# Side-chain replacements in a nanobody directed at HesB

The target was HesB, an Fe-S cluster assembly protein from Actinomycetota, and the sequence used may represent one domain of it. The site consisted mostly of strands, with a few helix and loop residues.

Target sequence: MLTLTDTAADIVKQIADQVPDADASGLRISTTEQGAETGLTLTAAAVPEPGDQVLDEHGARVFLDETAAAILDDKVLDAQVQPDGAVAFDVAQQS

Starting binder, a nanobody of 121 residues: QLQLVETGGGLVKPGGSLRLSCVVSGFPISRYSMAWVRQAPGKELEWVSSIDGDDGSTYYEDSVKGRFTISTDNAKNTLYLQMSSLKPEDTAVYYCARERRLPGLFLLYHWGQGTQVTVSS

Modelled complex:
Amino acid sequence: MLTLTDTAADIVKQIADQVPDADASGLRISTTEQGAETGLTLTAAAVPEPGDQVLDEHGARVFLDETAAAILDDKVLDAQVQPDGAVAFDVAQQS
Amino acid sequence: QLQLVETGGGLVKPGGSLRLSCVVSGFPISRYSMAWVRQAPGKELEWVSSIDGDDGSTYYEDSVKGRFTISTDNAKNTLYLQMSSLKPEDTAVYYCARERRLPGLFLLYHWGQGTQVTVSS
Repeated sequence: MLTLTDTAADIVKQIADQVPDADASGLRISTTEQGAETGLTLTAAAVPEPGDQVLDEHGARVFLDETAAAILDDKVLDAQVQPDGAVAFDVAQQS
Repeated sequence: QLQLVETGGGLVKPGGSLRLSCVVSGFPISRYSMAWVRQAPGKELEWVSSIDGDDGSTYYEDSVKGRFTISTDNAKNTLYLQMSSLKPEDTAVYYCARERRLPGLFLLYHWGQGTQVTVSS
């Protein structure tokens, strides 16, 4: 099951709070393909899609499409605020 | 506050051209990889093109190679997608996004409301 660092959870909550209908909002992670590379799209969503895995990590809601859930099952989502204010998400292996 | 605002969409006939713009607030696009993605009705998001923040290399999905050009104007903090030889299958909402590449995986995040492109006779 995907886990979030404390920093990632805080950022996910901030993203969700920007959605006007915030009661069920979260970060949706879905898959796309670029040749042999797998892509993950991270977006604010008001609700999960049918079939999504729904995670709640300390009030940070994450919605995963079926393929993203499989890819991220043994991973940690991390996030960092860069010196210029930009956010960088990272994916690491669970230890 | 981070914002990406896409403009430049519209209705165009097959073979036509459009230039999409994405004005970014909250971070300097010159420091990061950027991408265009699109979503056709009833479909999932599809990666279209990327520009690498380190060396400026550009990448394109096979169906748009030779027709689309990604570029930036760092002084205006604006990302562009020049589209030519447009086809009905290019009809979609187009979004700009920040990209982060990891070994064997890429992440697309931070996008705006999108701009509609419709290619129809």

All structures, and the effects of all replacements, were inferred from computational predictions rather than measured. Residues are numbered sequentially along each chain, not by an antibody scheme, and belong to the binder unless identified as the target's.

At the start, the binder's CDR3 loop made backbone hydrogen bonds with target Thr38, Leu40 and Leu42 and reached across to target residues 87 to 91, while CDR1 lay near target Asp84. Each trial modified the best design so far, called the incumbent, and was compared with it.

1. A change was made in CDR3: Leu105Gly. The predicted outcome for binding was a decline. Leucine had rested against target Thr38, Leu40 and Val91, whereas glycine only grazed target Glu37 and Thr38, and neighbouring Phe106 lost a backbone hydrogen bond. Reduced nonpolar burial and a looser loop were plausible causes. Leu105 stayed.

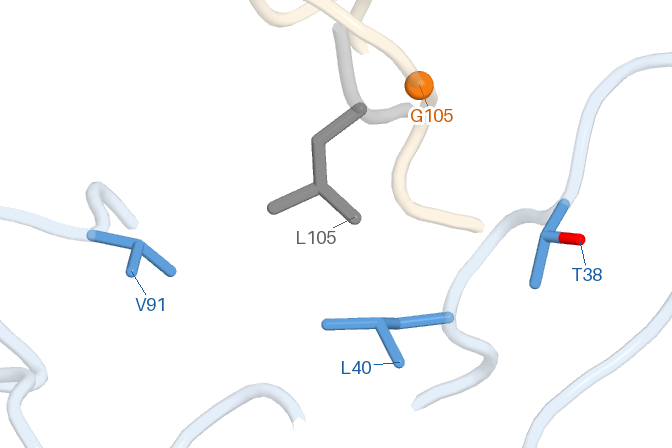
Leu105Gly, with the old side chain in gray, the new residue in orange, and target Thr38, Leu40 and Val91 in blue. In every panel, a dashed line is a polar contact in that particular model; the discussion ignores those that don't recur across predictions.

2. The CDR3 mutant Gly104Lys was classified in the prediction as affinity-neutral. Both residues merely brushed target Thr38, so the added length and charge apparently found no partner. The incumbent was retained.

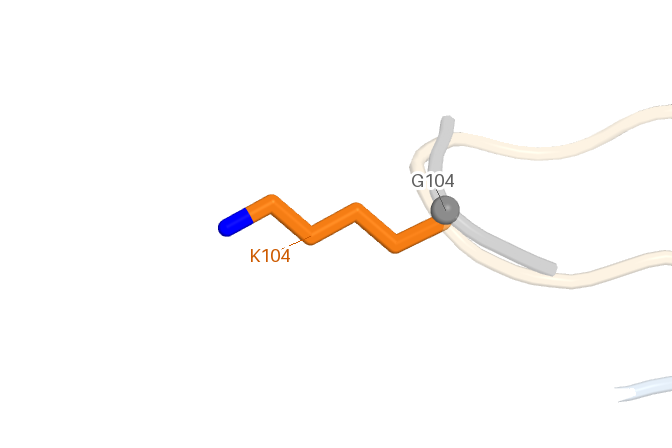
Gly104Lys, with no target residue near enough to be drawn.

3. Tyr109Asp, also in CDR3, was assessed, and the computed verdict was a large loss. The tyrosine ring had lain against target Ala88 and Phe89. A short, charged side chain may have suited that nonpolar surface poorly, but the variant could not be placed reliably, leaving its contacts unknown. It was discarded.

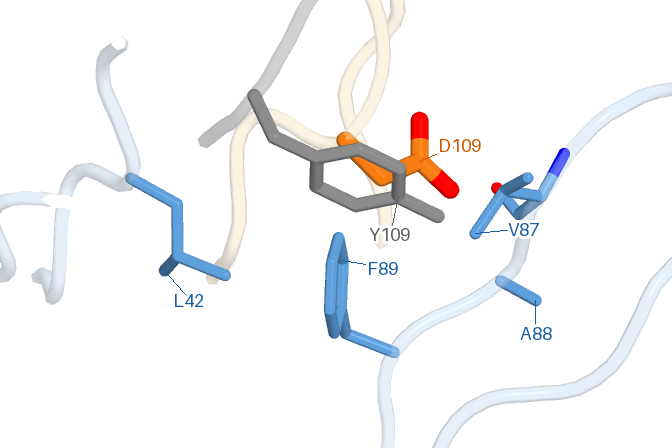
Tyr109Asp beside target Leu42, Val87, Ala88 and Phe89.

4. The Arg100Leu variant was predicted to lose affinity. This CDR3 arginine had touched target Ala88, hydrogen-bonded to the backbone of target Phe89 and formed a salt bridge with target Asp90. No dependable complex emerged with leucine, whose side chain can supply neither polar interaction. Arg100 was kept.

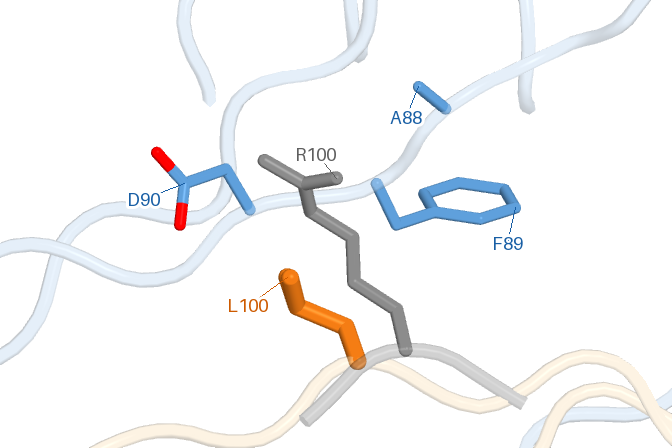
Arg100Leu beside target Ala88, Phe89 and Asp90.

5. Three changes were made together: Tyr32Ile in CDR1, and Leu107Ile and Tyr109Asp in CDR3. The predicted outcome was a decline. Position 32 lost its hold on target Gln82, Asp84 and Ala86, and position 107 kept target Leu42 but released target Leu40 and Phe89. Asp109 met target Leu42 and hydrogen-bonded to the backbone of target Phe89. The decline could not be assigned to one replacement, and none was kept.

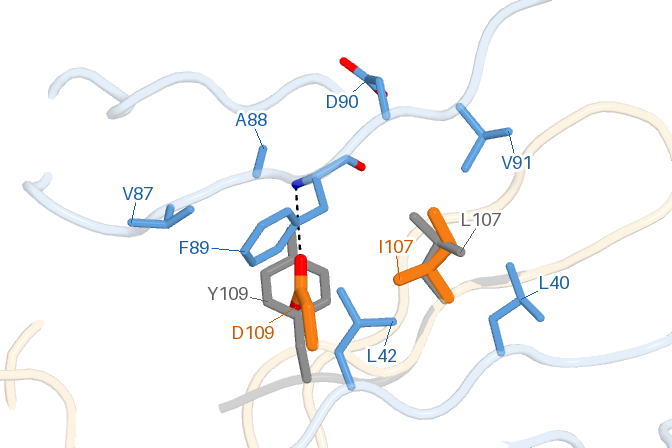
Leu107Ile and Tyr109Asp among target Leu40, Leu42 and Val87 through Val91.

6. The Ser57Arg mutant was computed to be affinity-neutral. Neither residue at this CDR2 position made lasting contact with the target, which probably explained the indifference. The incumbent stood.

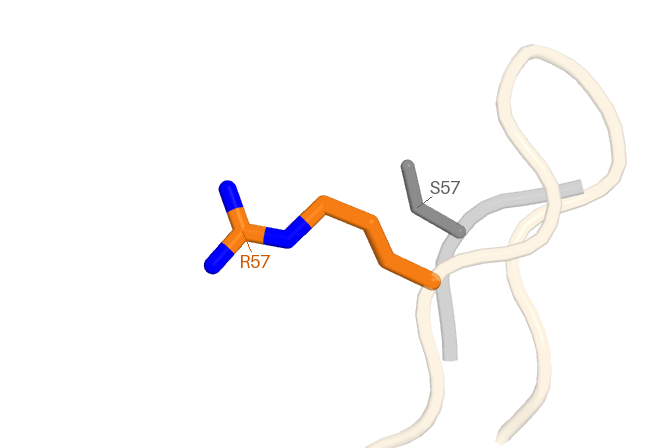
Ser57Arg, with no target residue within drawing range.

7. Tyr109Glu was assessed, and the predicted verdict was a gain. Glutamate exchanged the ring's packing for a hydrogen bond to the backbone of target Phe89. Framework Trp111 also settled against target Leu27, although Tyr32 and Phe106 lost some contacts. Since aspartate had fared badly here, charge alone was an unlikely explanation; the extra methylene may have positioned the carboxylate more comfortably. This variant became the incumbent.

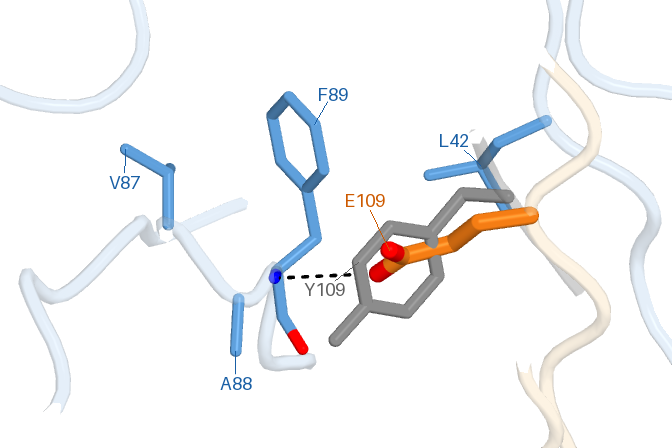
Tyr109Glu beside target Leu42, Val87, Ala88 and Phe89.

8. The Tyr32Arg variant was predicted to gain affinity. Tyrosine had touched and hydrogen-bonded to target Asp84. Arginine formed a salt bridge with that acidic loop residue, and both it and Arg98 gained hydrogen bonds to target Gln82. Complementary charge probably helped, and Arg32 was carried forward.

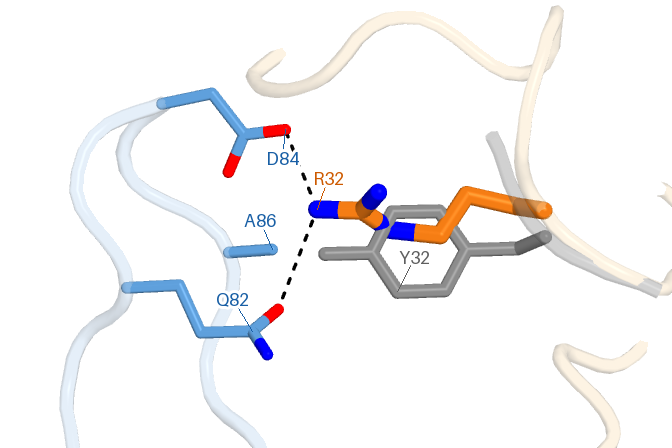
Tyr32Arg beside target Gln82, Asp84 and Ala86.

9. A change was made in CDR3: Phe106Asn. The modelled outcome for binding was a decline. The ring had spread over target Thr32, Gln34, Glu37, Thr38 and Gly39. Asparagine packed only against target Gln34, though it added hydrogen bonds to that residue and to the backbone of target Thr38. Leu107 also parted from target Phe89. The new bonds apparently did not repay the lost packing, and Phe106 stayed.

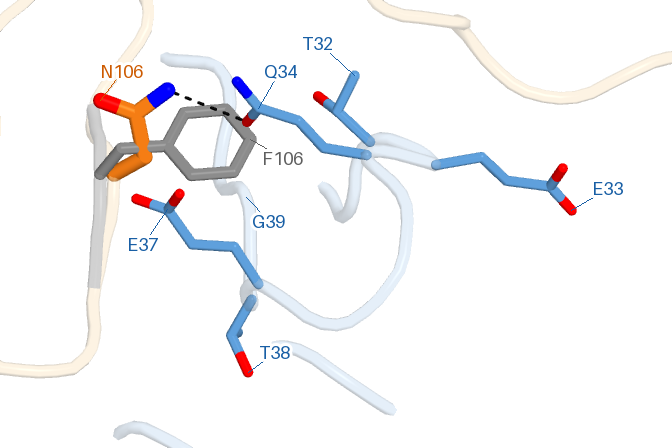
Phe106Asn beside target Thr32 through Gln34 and Glu37 through Gly39.

10. The CDR3 mutant His110Arg was classified in the prediction as affinity-reducing. Arginine preserved histidine's backbone hydrogen bonds to target Leu42 and Thr43, while adding contact with target Thr41 and a hydrogen bond to target Thr43. These contacts did not explain the result. His110 was retained.

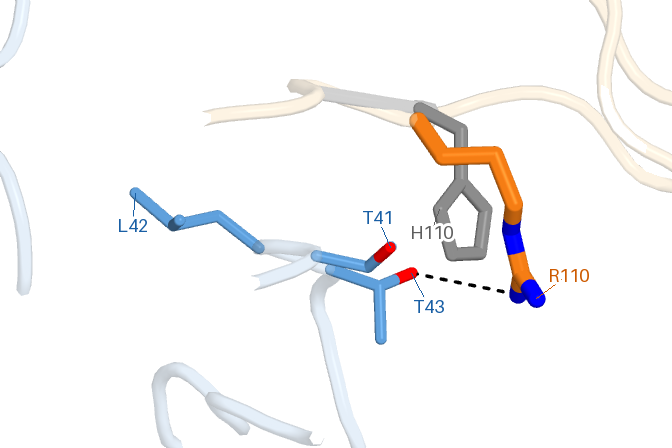
His110Arg beside target Thr41, Leu42 and Thr43.

11. Arg32Leu, Leu105Phe and Phe106Asn were assessed together, and the computed verdict was a gain. Leu32 gave up arginine's bonds to target Gln82 and Asp84. Phe105 kept target Leu40 and Val91 and extended to target Thr38 and the helical Ile71. Asn106 traded ring packing for hydrogen bonds to target Gln34, Glu37 and the Thr38 backbone. Because Phe106Asn alone had been unfavorable and Leu32 made no stable contact, fuller burial by Phe105 was a plausible contributor, but the trial did not isolate it. All three replacements entered the incumbent.

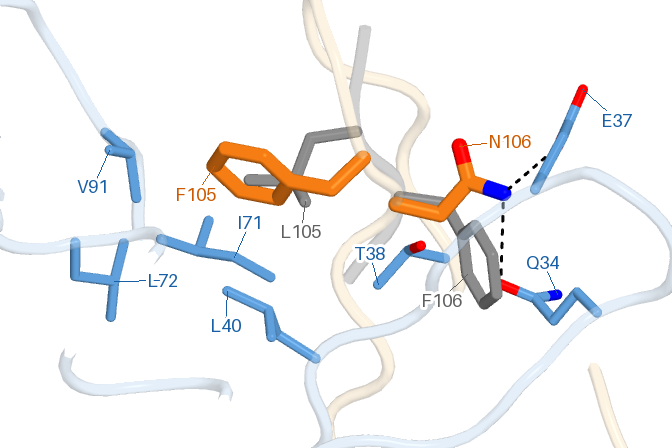
Leu105Phe and Phe106Asn among target Gln34, Glu37, Thr38, Leu40, Ile71 and Val91.

12. The Phe105Thr variant was predicted to lose much affinity. Threonine only skimmed target Thr38 and Leu40 and no longer reached target Ile71 or Val91. The salt bridge from Arg101 to target Glu37 also disappeared. Together with the earlier glycine result, this suggested that the patch needed a large hydrophobic side chain. Phe105 stayed.

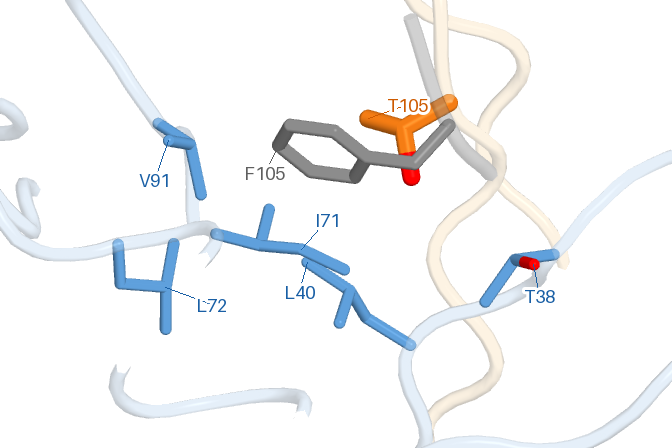
Phe105Thr beside target Thr38, Leu40, Ile71, Leu72 and Val91.

13. Three changes were made: Phe27Pro in CDR1, and Glu99Lys and Leu102Phe in CDR3. The predicted outcome was a decline. Position 27 had little contact before or after, Lys99 lost glutamate's hydrogen bond to target Gln34, and Phe102 added target Asp90 to the existing contact with target Val91. The missing bond or proline's backbone constraint might have been responsible, but the effects were inseparable. The incumbent stood.

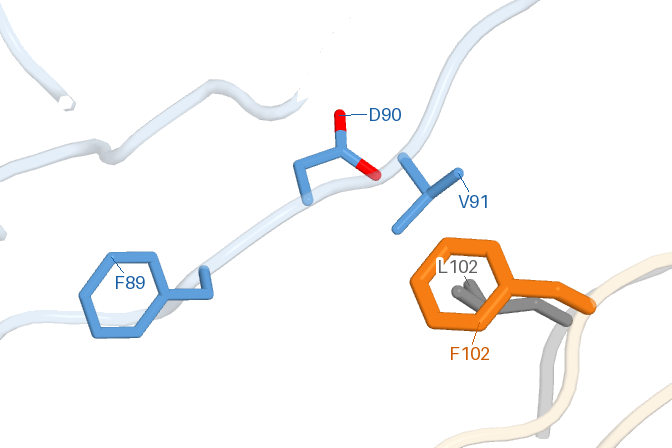
Leu102Phe beside target Phe89, Asp90 and Val91.

14. The mutant combining Phe27Tyr, Asn106Asp and Glu109Asp was computed to be strongly affinity-reducing. It yielded no trustworthy arrangement on the target. Asn106 had hydrogen-bonded to target Glu37, which an aspartate might repel, and shortening Glu109 might have disturbed its contacts with target Leu42 and Phe89. Both explanations remained conjecture, and the variant was discarded.

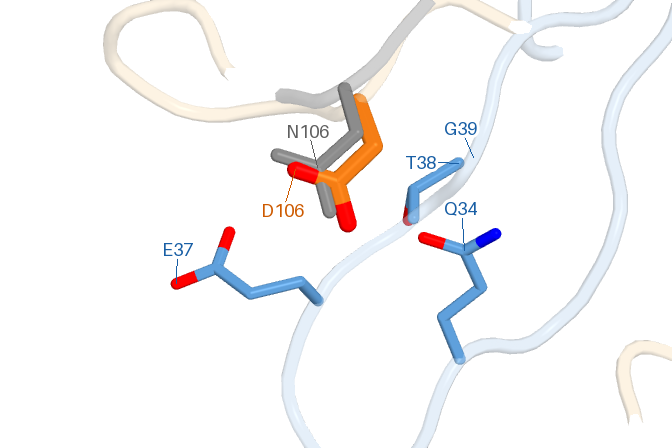
Asn106Asp beside target Gln34, Glu37, Thr38 and Gly39.

15. Arg101Phe, in CDR3, was assessed, and the predicted verdict was a loss. The salt bridge to target Glu37 vanished, and the ring found no lasting contact in exchange. Neighbouring Arg100 also lost its bridge to target Asp90. Positive charge seemed useful near these acidic residues, and Arg101 was kept.

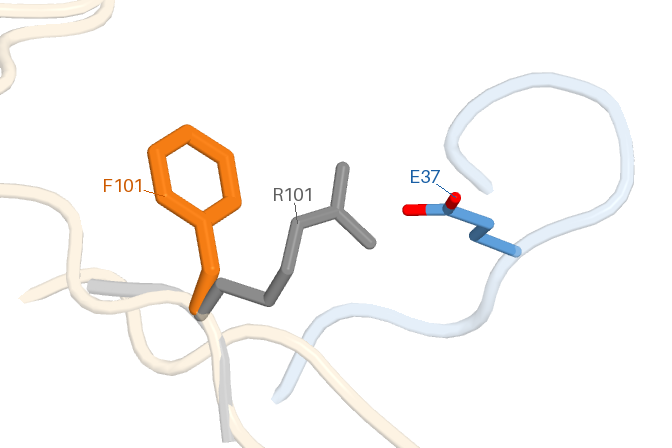
Arg101Phe beside target Glu37.

16. The variant carrying Arg98Asn, Leu102Phe and Glu109Asp, all in CDR3, was predicted to lose much affinity. Position 98 lost its faint contacts, while Phe102 still met target Val91. Asp109 kept the hydrogen bond to the backbone of target Phe89 but lacked glutamate's packing against target Leu42 and Phe89. This fitted the other results with Asp109, without isolating its effect. None was adopted.

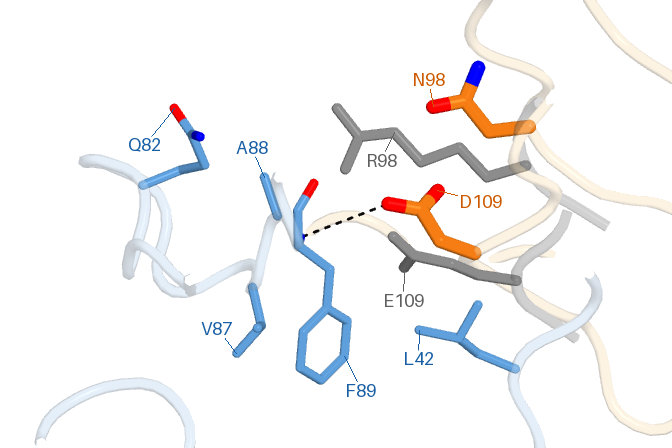
Arg98Asn and Glu109Asp among target Leu42, Gln82, Val87, Ala88 and Phe89.

17. A change was made in CDR3: Leu107Thr. Predicted binding was essentially unchanged. Leucine had leaned on target Val91, whereas threonine leaned on target Leu42, which Glu109 released. The position appeared to tolerate a smaller, more polar residue, but the incumbent was retained.

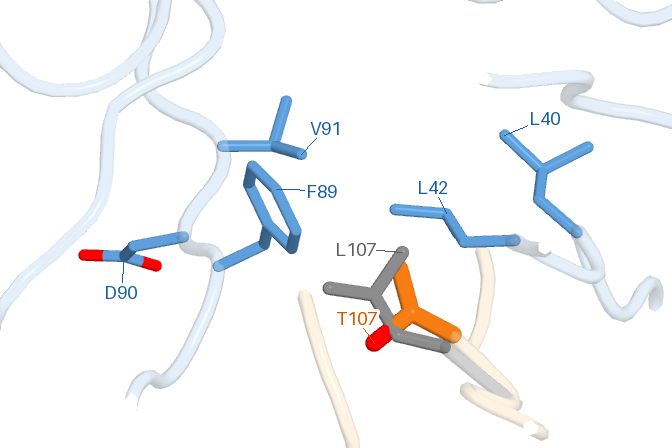
Leu107Thr beside target Leu40, Leu42, Phe89, Asp90 and Val91.

The best design overall came from trial 11 and was predicted, with a confidently modelled interface, to bind far better than the starting nanobody. It differed from the start by Tyr32Leu, Leu105Phe, Phe106Asn and Tyr109Glu.

Final sequence: QLQLVETGGGLVKPGGSLRLSCVVSGFPISRLSMAWVRQAPGKELEWVSSIDGDDGSTYYEDSVKGRFTISTDNAKNTLYLQMSSLKPEDTAVYYCARERRLPGFNLLEHWGQGTQVTVSS

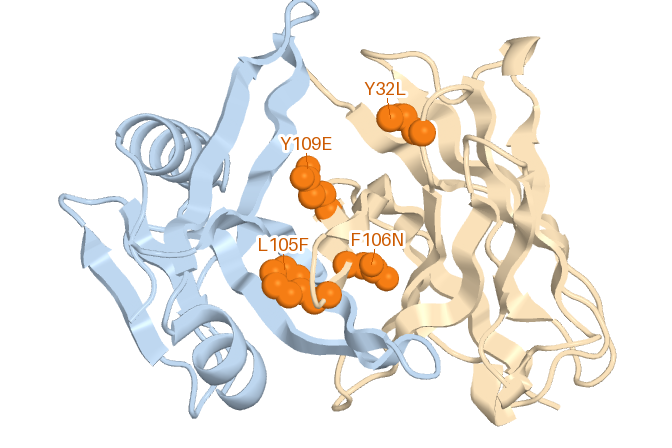
The whole final complex, with the target pale blue, the binder pale orange and the side chains that differ from the start as orange spheres.

For this target, the predictions favored a CDR3 that paired with the target's strand through the backbones of positions 106, 108 and 110, supported by packing from framework Leu45, Trp47 and Trp111. They favored a large hydrophobic residue at 105, facing target Leu40, Ile71 and Val91; glutamate at 109, reaching target Phe89; and arginines at 100 and 101, opposite target Asp90 and Glu37.

Other preferences depended on context. Arginine outperformed tyrosine at 32, yet the best design managed without it, and asparagine at 106 was accepted only in combination. Positions 57, 104 and 107 tolerated the single replacements tried. The predictions disfavored small residues at 105, aspartate at 109, arginine at 110, and nonpolar substitutes for the arginines at 100 and 101.